Substitutions in a nanobody against a Pseudomonas graminis DUF1652 protein

The target is a DUF1652 domain-containing protein from Pseudomonas graminis. Its site combines a strand offering backbone hydrogen bonds with a helical face bearing acidic and aliphatic side chains.

Target sequence: MISTLELRHIIESSFLPQKCICTVNSVGTMTIQLMNPSTNQVDLTVPGIPISSLITMRAVADLVAQVREEHRLVLLSQRDSSSPLNSQG

Starting nanobody: QVQLVESGGGLVQAGGSLRLSCAASGFTFSRSTFWWYRQAPGKEREWVAAIRTVLGITWYADSVKGRFTISRDNAKNTVYLQMNSLKPEDTAVYYCNVHFVGRGNRVEEYWGQGTQVTVSA

Co-folded model of the target and the binder:
């Protein structure tokens, strides 16, 4: 069994060099935040992850892969949003 | 206004199947984490299954693995729980729960009102 501290460290380390902040509330629900390396602002927040479900390294790896893909989708959407016609014009 | 409305509960014989639905509105469904919980009389509420709606990763409690399947339909803003091979110990009120990012980058959590599932011997 992975301790909560070890779990947070494993997940946070999986995103290096990008800063990742894992928080776990008192009822065992994890929120993962990925920070933009240039601005240190939040790129993605993934809430509501059951830590009791993260009992194997495979489960952790699957979660990390999901978060990476969500982050990629958000970055694509931010590129579209950061150049709205009205903001450019 | 956030709403979660569960449906599909009922009475079923052991070995039977039911499909629960959780219809959602008032937030961005496709970027959310949904849970099914259940609570039997005199017992603590326990989680059953969860799904992250973005790409559909799922998690299951050991007691239901292989029998229950959580899924979502992003076009209908609905999460489902397909319950097969039901046992009397699955009898409970089943609750839909959601976490999402709201205004101010705040994590929000909401619960539905529940739907009764009763499995007779």
């Amino acid at each position: 069994m992975i301790s909560t501290l070890e779990l947070r460290h494993i997940i946070e380390s999986s995103f290096l060099p990008q800063k990742c902040i894992c928080t776990v509330n008192s009822v065992g629900t994890m929120t993962i935040q990925l920070m933009n390396p240039s601005t240190n602002q939040v790129d993605l927040t993934v809430p509501g992850i059951p830590i009791s479900s993260l009992i194997t390294m495979r489960a952790v790896a699957d979660l990390v892969a999901q978060v990476r893909e969500e982050h990629r989708l958000v970055l694509l959407s931010q590129r579209d949003s950061s150049s709205p016609l009205n903001s450019q014009g | 206004q956030v709403q979660l409305v569960e449906s599909g509960g009922g009475l079923v014989q052991a070995g039977g199947s039911l499909r629960l639905s959780c219809a959602a509105s008032g937030f961005t469904f496709s970027r959310s984490t949904f849970w099914w919980y259940r609570q039997a009389p005199g017992k603590e509420r326990e989680w059953v299954a969860a799904i992250r709606t973005v790409l559909g990763i799922t998690w299951y409690a050991d007691s239901v693995k292989g029998r229950f399947t959580i899924s979502r339909d992003n076009a209908k803003n609905t999460v489902y729980l397909q319950m097969n091979s039901l046992k009397p110990e699955d009898t409970a009120v089943y609750y839909c729960n959601v976490h999402f990012v709201g205004r101010g980058n705040r994590v929000e959590e909401y619960w539905g009102q529940g739907t009764q599932v009763t499995v007779s011997a």

Numbering is sequential along each chain, not by an antibody scheme. Nothing here is measured; all structures and binding effects are predictions.

Initially, the nanobody's CDR1 and CDR3 loops meet the target strand between Thr45 and Pro50, while CDR2 also reaches the target helix from Asp62 to Glu70. Each mutant is made from the best nanobody so far, the working design.

Val54 to Phe, in CDR2, improves predicted affinity. Valine touches only target Glu70, whereas the ring also reaches Leu73. The added nonpolar contact presumably outweighs the packing lost between binder Arg52 and target Glu70. Phe54 is kept.

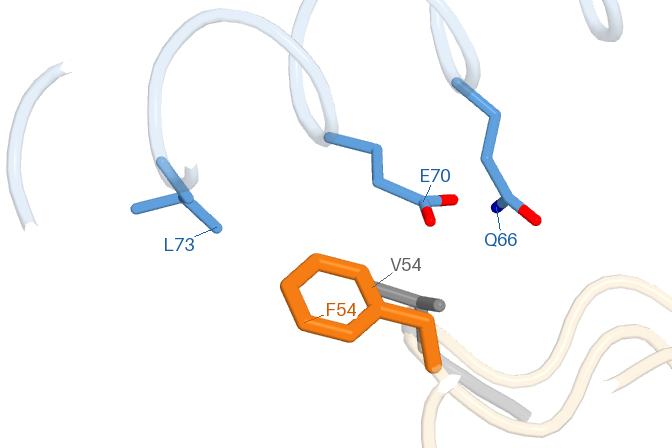
Val54 to Phe, with the old side chain gray, the new one orange, and target Gln66, Glu70 and Leu73 blue. Throughout, dashed lines are the polar contacts of just the one model drawn; the text follows the consensus of the predictions, so the two can differ.

For predicted binding, Trp35 to Phe in CDR1 is very detrimental. Tryptophan lies against target Gly48 and Pro50 and hydrogen-bonds to the Gly48 backbone. The mutant cannot be placed reliably, perhaps because the smaller ring lacks the indole NH.

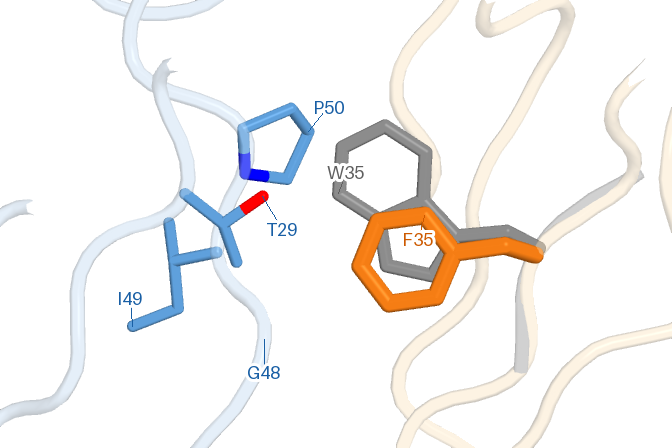
Trp35 to Phe, with target Gly48, Ile49 and Pro50.

The Leu55 to Ile mutant, in CDR2, is predicted to bind far less strongly than the working design. Leucine touches target Gln66 and Glu69; isoleucine gives up Gln66 and adds Glu70 and Leu73. Despite those additions, branching next to the backbone may fit poorly here.

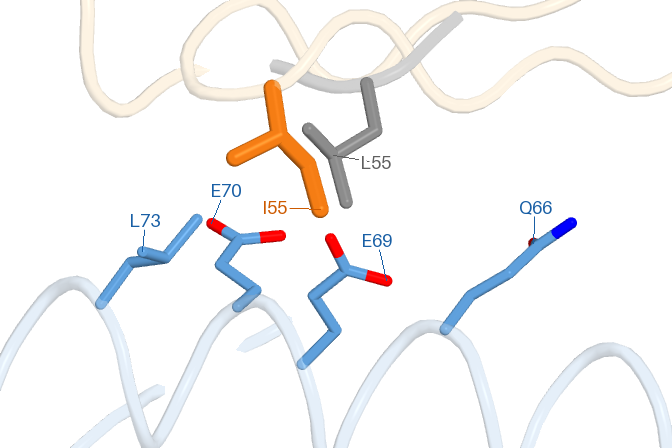
Leu55 to Ile, with target Gln66, Glu69, Glu70 and Leu73.

Against the working design, Phe100 to Arg in CDR3 raises computed affinity. Both residues merely graze target Pro47, so direct contacts do not explain it. Elsewhere, binder Arg52 and Leu55 gain packing against target Glu70, and binder Phe54 reaches target Val74. Arg100 is carried forward.

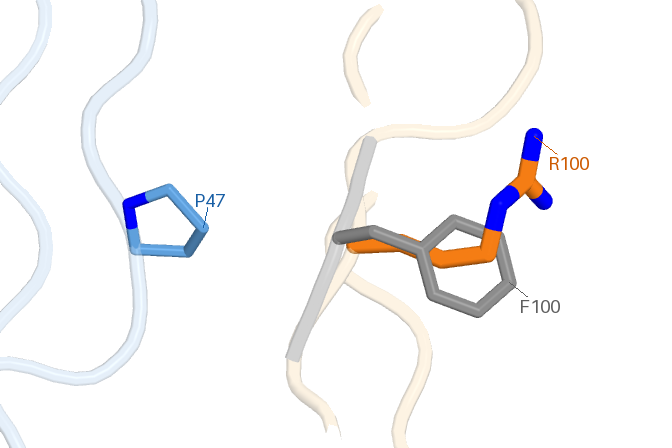
Phe100 to Arg, with target Pro47.

With Leu55 to Met, predicted affinity is compromised. Leucine now spans target Gln66, Glu69, Glu70 and Leu73, and methionine holds only the first two. Binder Arg52 and Phe54 also lose packing, suggesting that leucine's forked tip helps seat the loop.

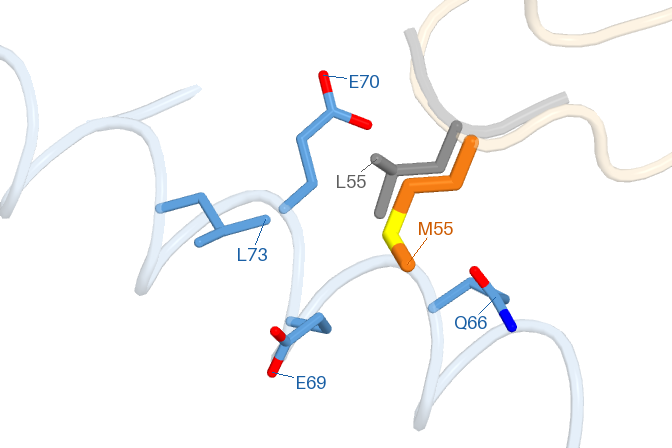
Leu55 to Met, with target Gln66, Glu69, Glu70 and Leu73.

For modelled binding, Arg31 to Trp in CDR1 is about neutral. Arginine only brushes target Val74, while tryptophan meets target Leu44, Val74, Leu85 and Asn86 and hydrogen-bonds to the Leu85 backbone. The larger footprint brings no evident benefit, so Arg31 stays.

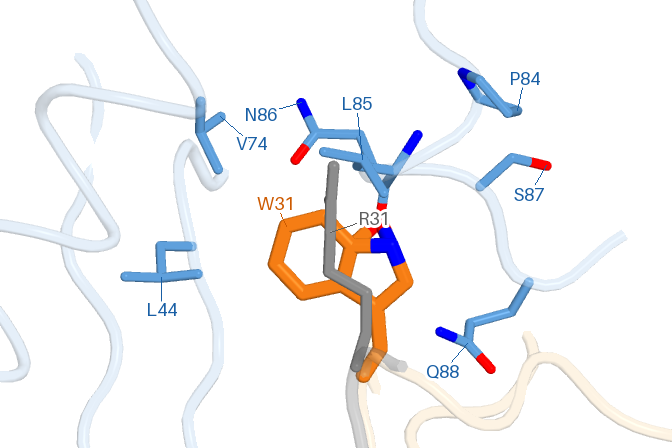
Arg31 to Trp, with target Leu44, Val74, Leu85 and Asn86.

The Thr33 to Gly mutant, in CDR1, is expected to bind far more weakly than the working design. Threonine hydrogen-bonds to the backbone of target Pro47 and rests on Gly48. Glycine has no side chain for either job, which may be why no dependable pose emerges.

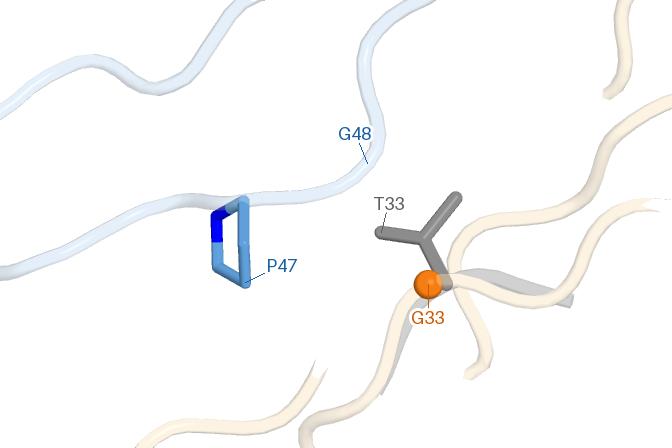
Thr33 to Gly, with target Pro47 and Gly48.

Relative to the working design, Phe54 to Val lowers predicted affinity. Valine keeps target Glu70 but loses Val74, supporting the idea that the ring's reach matters with Arg100 present too.

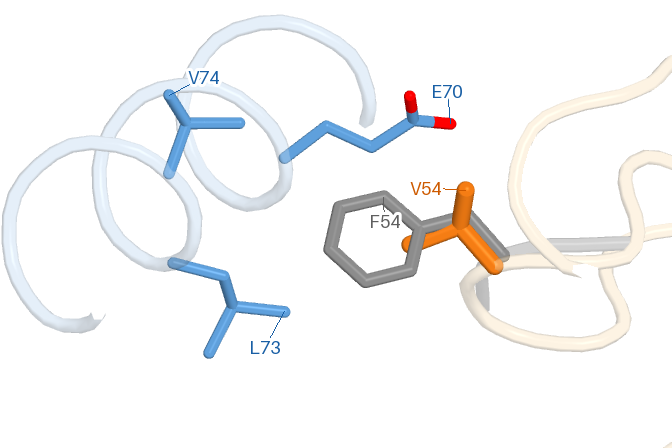
Phe54 to Val, with target Glu70, Leu73 and Val74.

For Ile57 to Met, in CDR2, computed affinity is improved. Isoleucine at this stage touches only target Gln66, and methionine adds Asp62 and Leu63. Its longer, flexible chain probably settles more closely along the helix. Met57 joins the working design.

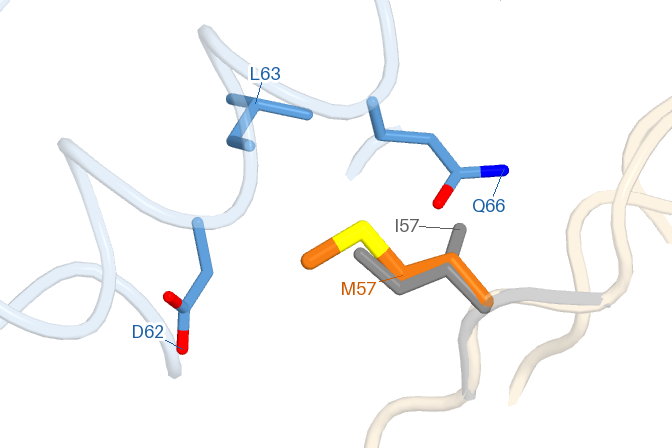
Ile57 to Met, with target Asp62, Leu63 and Gln66.

Arg52 to Lys, in CDR2, is highly detrimental to predicted binding. Both side chains touch target Val46 and form a salt bridge with Glu70, but lysine packs against Gln66 instead of Glu70. Charge alone seems insufficient, and arginine's broad, flat guanidinium group may be what fits.

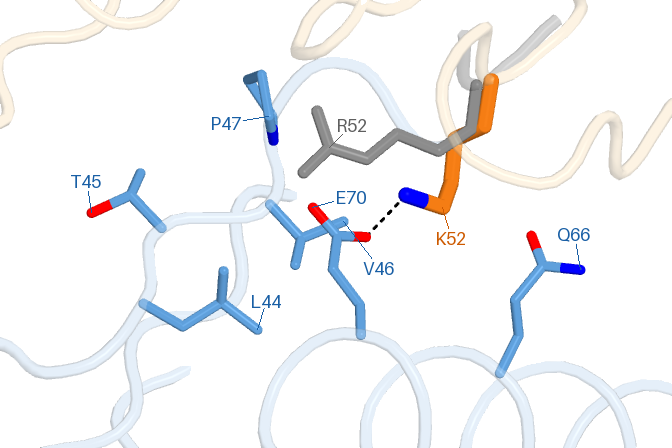
Arg52 to Lys, with target Val46, Gln66 and Glu70.

The Leu55 to Arg mutant is modelled as binding less strongly than the working design. It trades leucine's packing along the helix for a salt bridge with target Glu69, and binder Arg52 and Phe54 lose packing too. Even this acidic surface apparently favors nonpolar contact here.

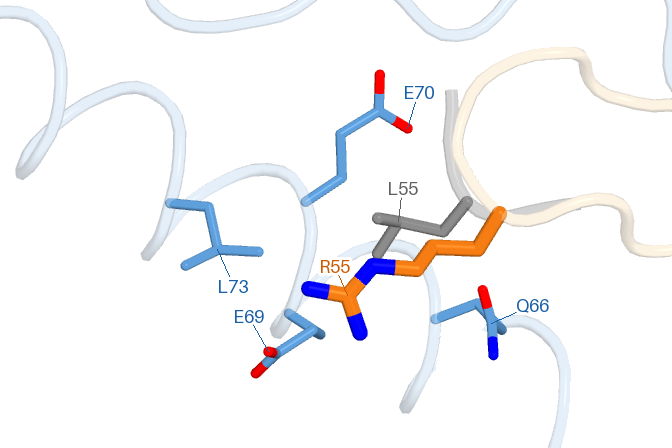
Leu55 to Arg, with target Gln66, Glu69, Glu70 and Leu73.

Compared with the working design, Phe54 to Pro sharply lowers predicted affinity. The ring's contacts with target Glu70 and Val74 vanish, and proline makes no lasting ones. Binder Arg52 and Leu55 also lose packing against target Glu70, so proline's constrained backbone may distort the loop.

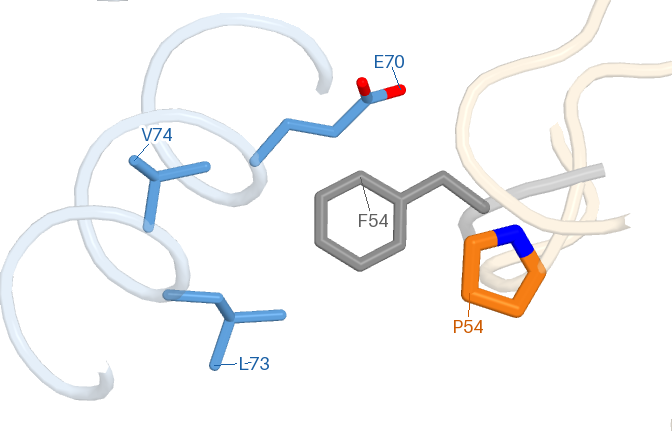
Phe54 to Pro, with target Glu70, Leu73 and Val74.

With Leu55 to Lys, expected affinity is severely compromised. Like arginine, lysine replaces leucine's packing with a salt bridge to target Glu69, again apparently a poor exchange. The contacts do not show why lysine costs more.

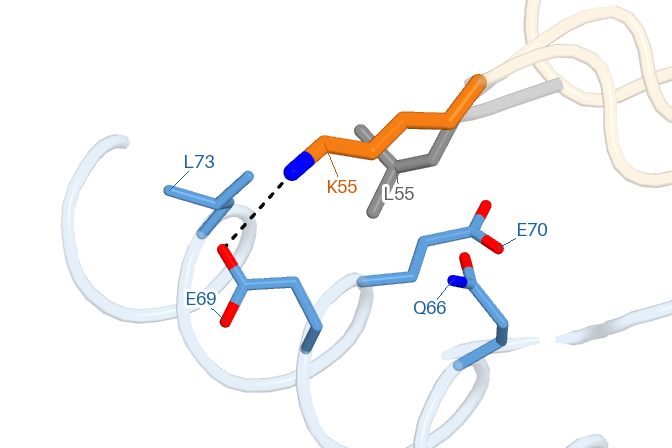
Leu55 to Lys, with target Gln66, Glu69, Glu70 and Leu73.

For computed binding, Thr33 to Phe is very harmful. The hydroxyl that can bond to the backbone of target Pro47 is gone, and the mutant's placement is uncertain. Taken with glycine, this suggests a need for a small hydrogen-bonding side chain.

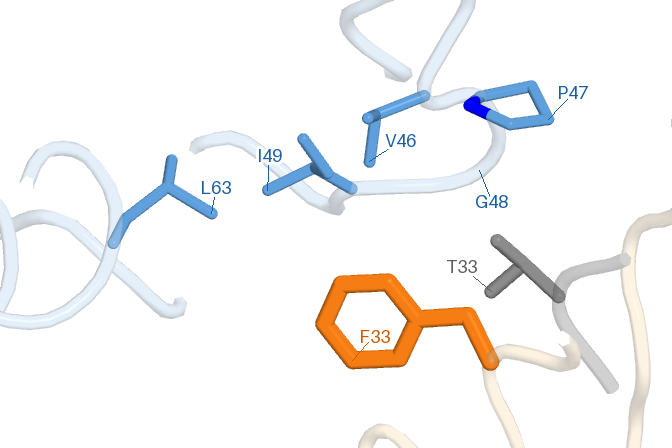
Thr33 to Phe, with target Val46, Pro47, Gly48 and Ile49.

The Leu55 to Val mutant is predicted to bind much more weakly than the working design. Valine retains target Gln66 and Glu70 but misses Glu69 and Leu73. It is shorter than leucine and branches like isoleucine, and both features may count against it.

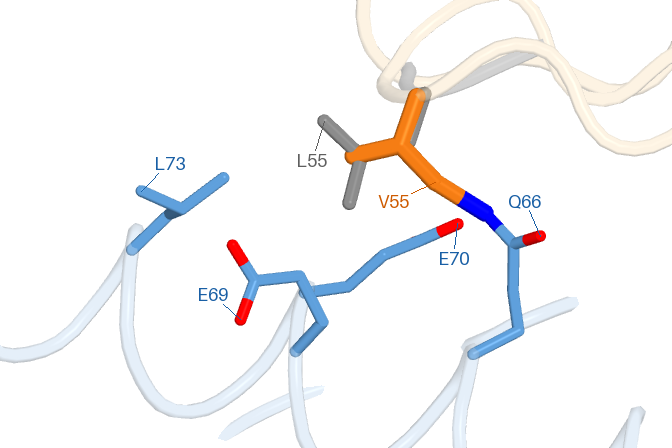
Leu55 to Val, with target Gln66, Glu69, Glu70 and Leu73.

Asn105 to Leu, in CDR3, keeps predicted affinity near that of the working design. Either residue leans on target Val42, and making that contact more hydrophobic seems to add little. Asn105 stays.

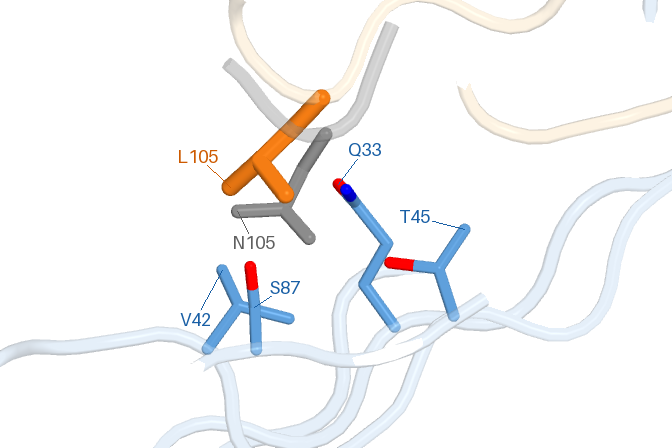
Asn105 to Leu, with target Gln33, Val42 and Thr45.

For Ala50 to Gly, in CDR2, modelled affinity is compromised. Alanine's methyl group sits against target Pro50, while glycine holds no stable contact. Binder Trp35 and Trp59 lose packing against target Gly48 and Pro50 respectively, so the methyl may support the surrounding rings.

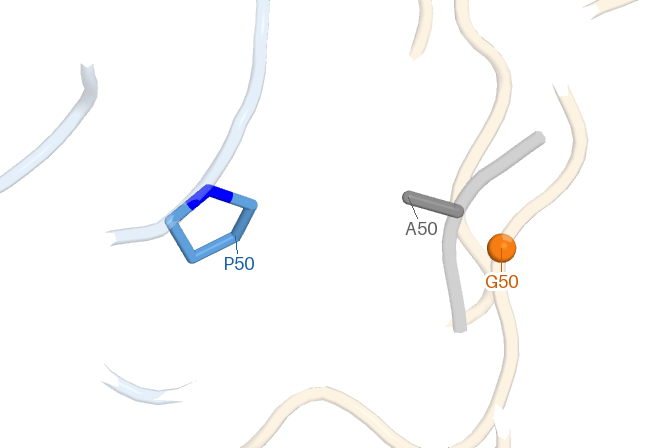
Ala50 to Gly, with target Pro50.

Trp35 to Glu is strongly detrimental to predicted binding. Glutamate scarcely reaches target Gly48, losing the indole's backbone hydrogen bond and its packing against Gly48 and Pro50. A charged carboxylate is probably ill suited to this surface.

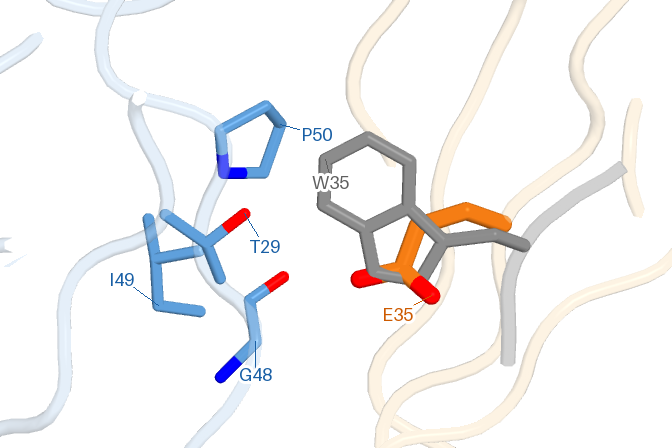
Trp35 to Glu, with target Gly48, Ile49 and Pro50.

The best design carries Val54 to Phe, Ile57 to Met and Phe100 to Arg. It is predicted to bind far better than the starting nanobody, and its interface is modelled with confidence.

Final sequence: QVQLVESGGGLVQAGGSLRLSCAASGFTFSRSTFWWYRQAPGKEREWVAAIRTFLGMTWYADSVKGRFTISRDNAKNTVYLQMNSLKPEDTAVYYCNVHRVGRGNRVEEYWGQGTQVTVSA

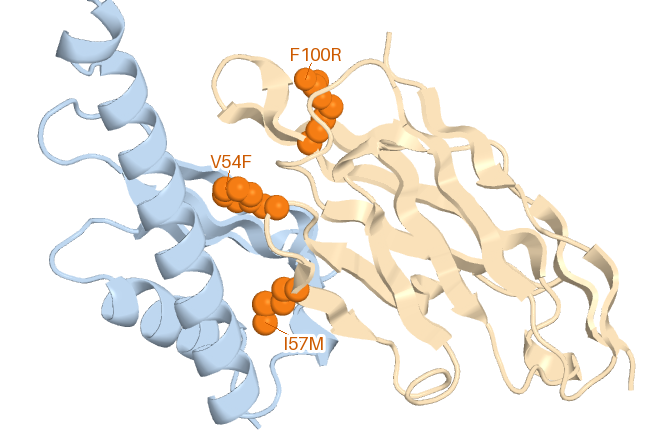
The final complex, with the target pale blue, the binder pale orange and the substituted side chains as orange spheres.

Along the target strand from Pro47 to Pro50, the predictions favor backbone hydrogen bonds and a close fit, supplied by the binder's small Thr33, the indole of Trp35 and the methyl of Ala50. Binder Trp47, Trp59, His99, Val101 and Val107 also cover this strand, though their preferences are untested. Against the helix, the favored binder residues are Arg52 for the salt bridge to target Glu70, and a nonpolar set of aromatic Phe54, Leu55 and flexible Met57. Arg100 is favored too, seemingly indirectly.

The predictions argue against removing the hydrogen-bonding groups at binder positions 33 and 35, using lysine at 52, or shrinking 50 or 54. At 55, leucine beats every replacement tried, whether charged, unbranched or beta-branched. Tryptophan at 31 and leucine at 105 offer no clear gain, so well-shaped packing at the center of the site appears to matter more than added hydrophobic surface at its rim.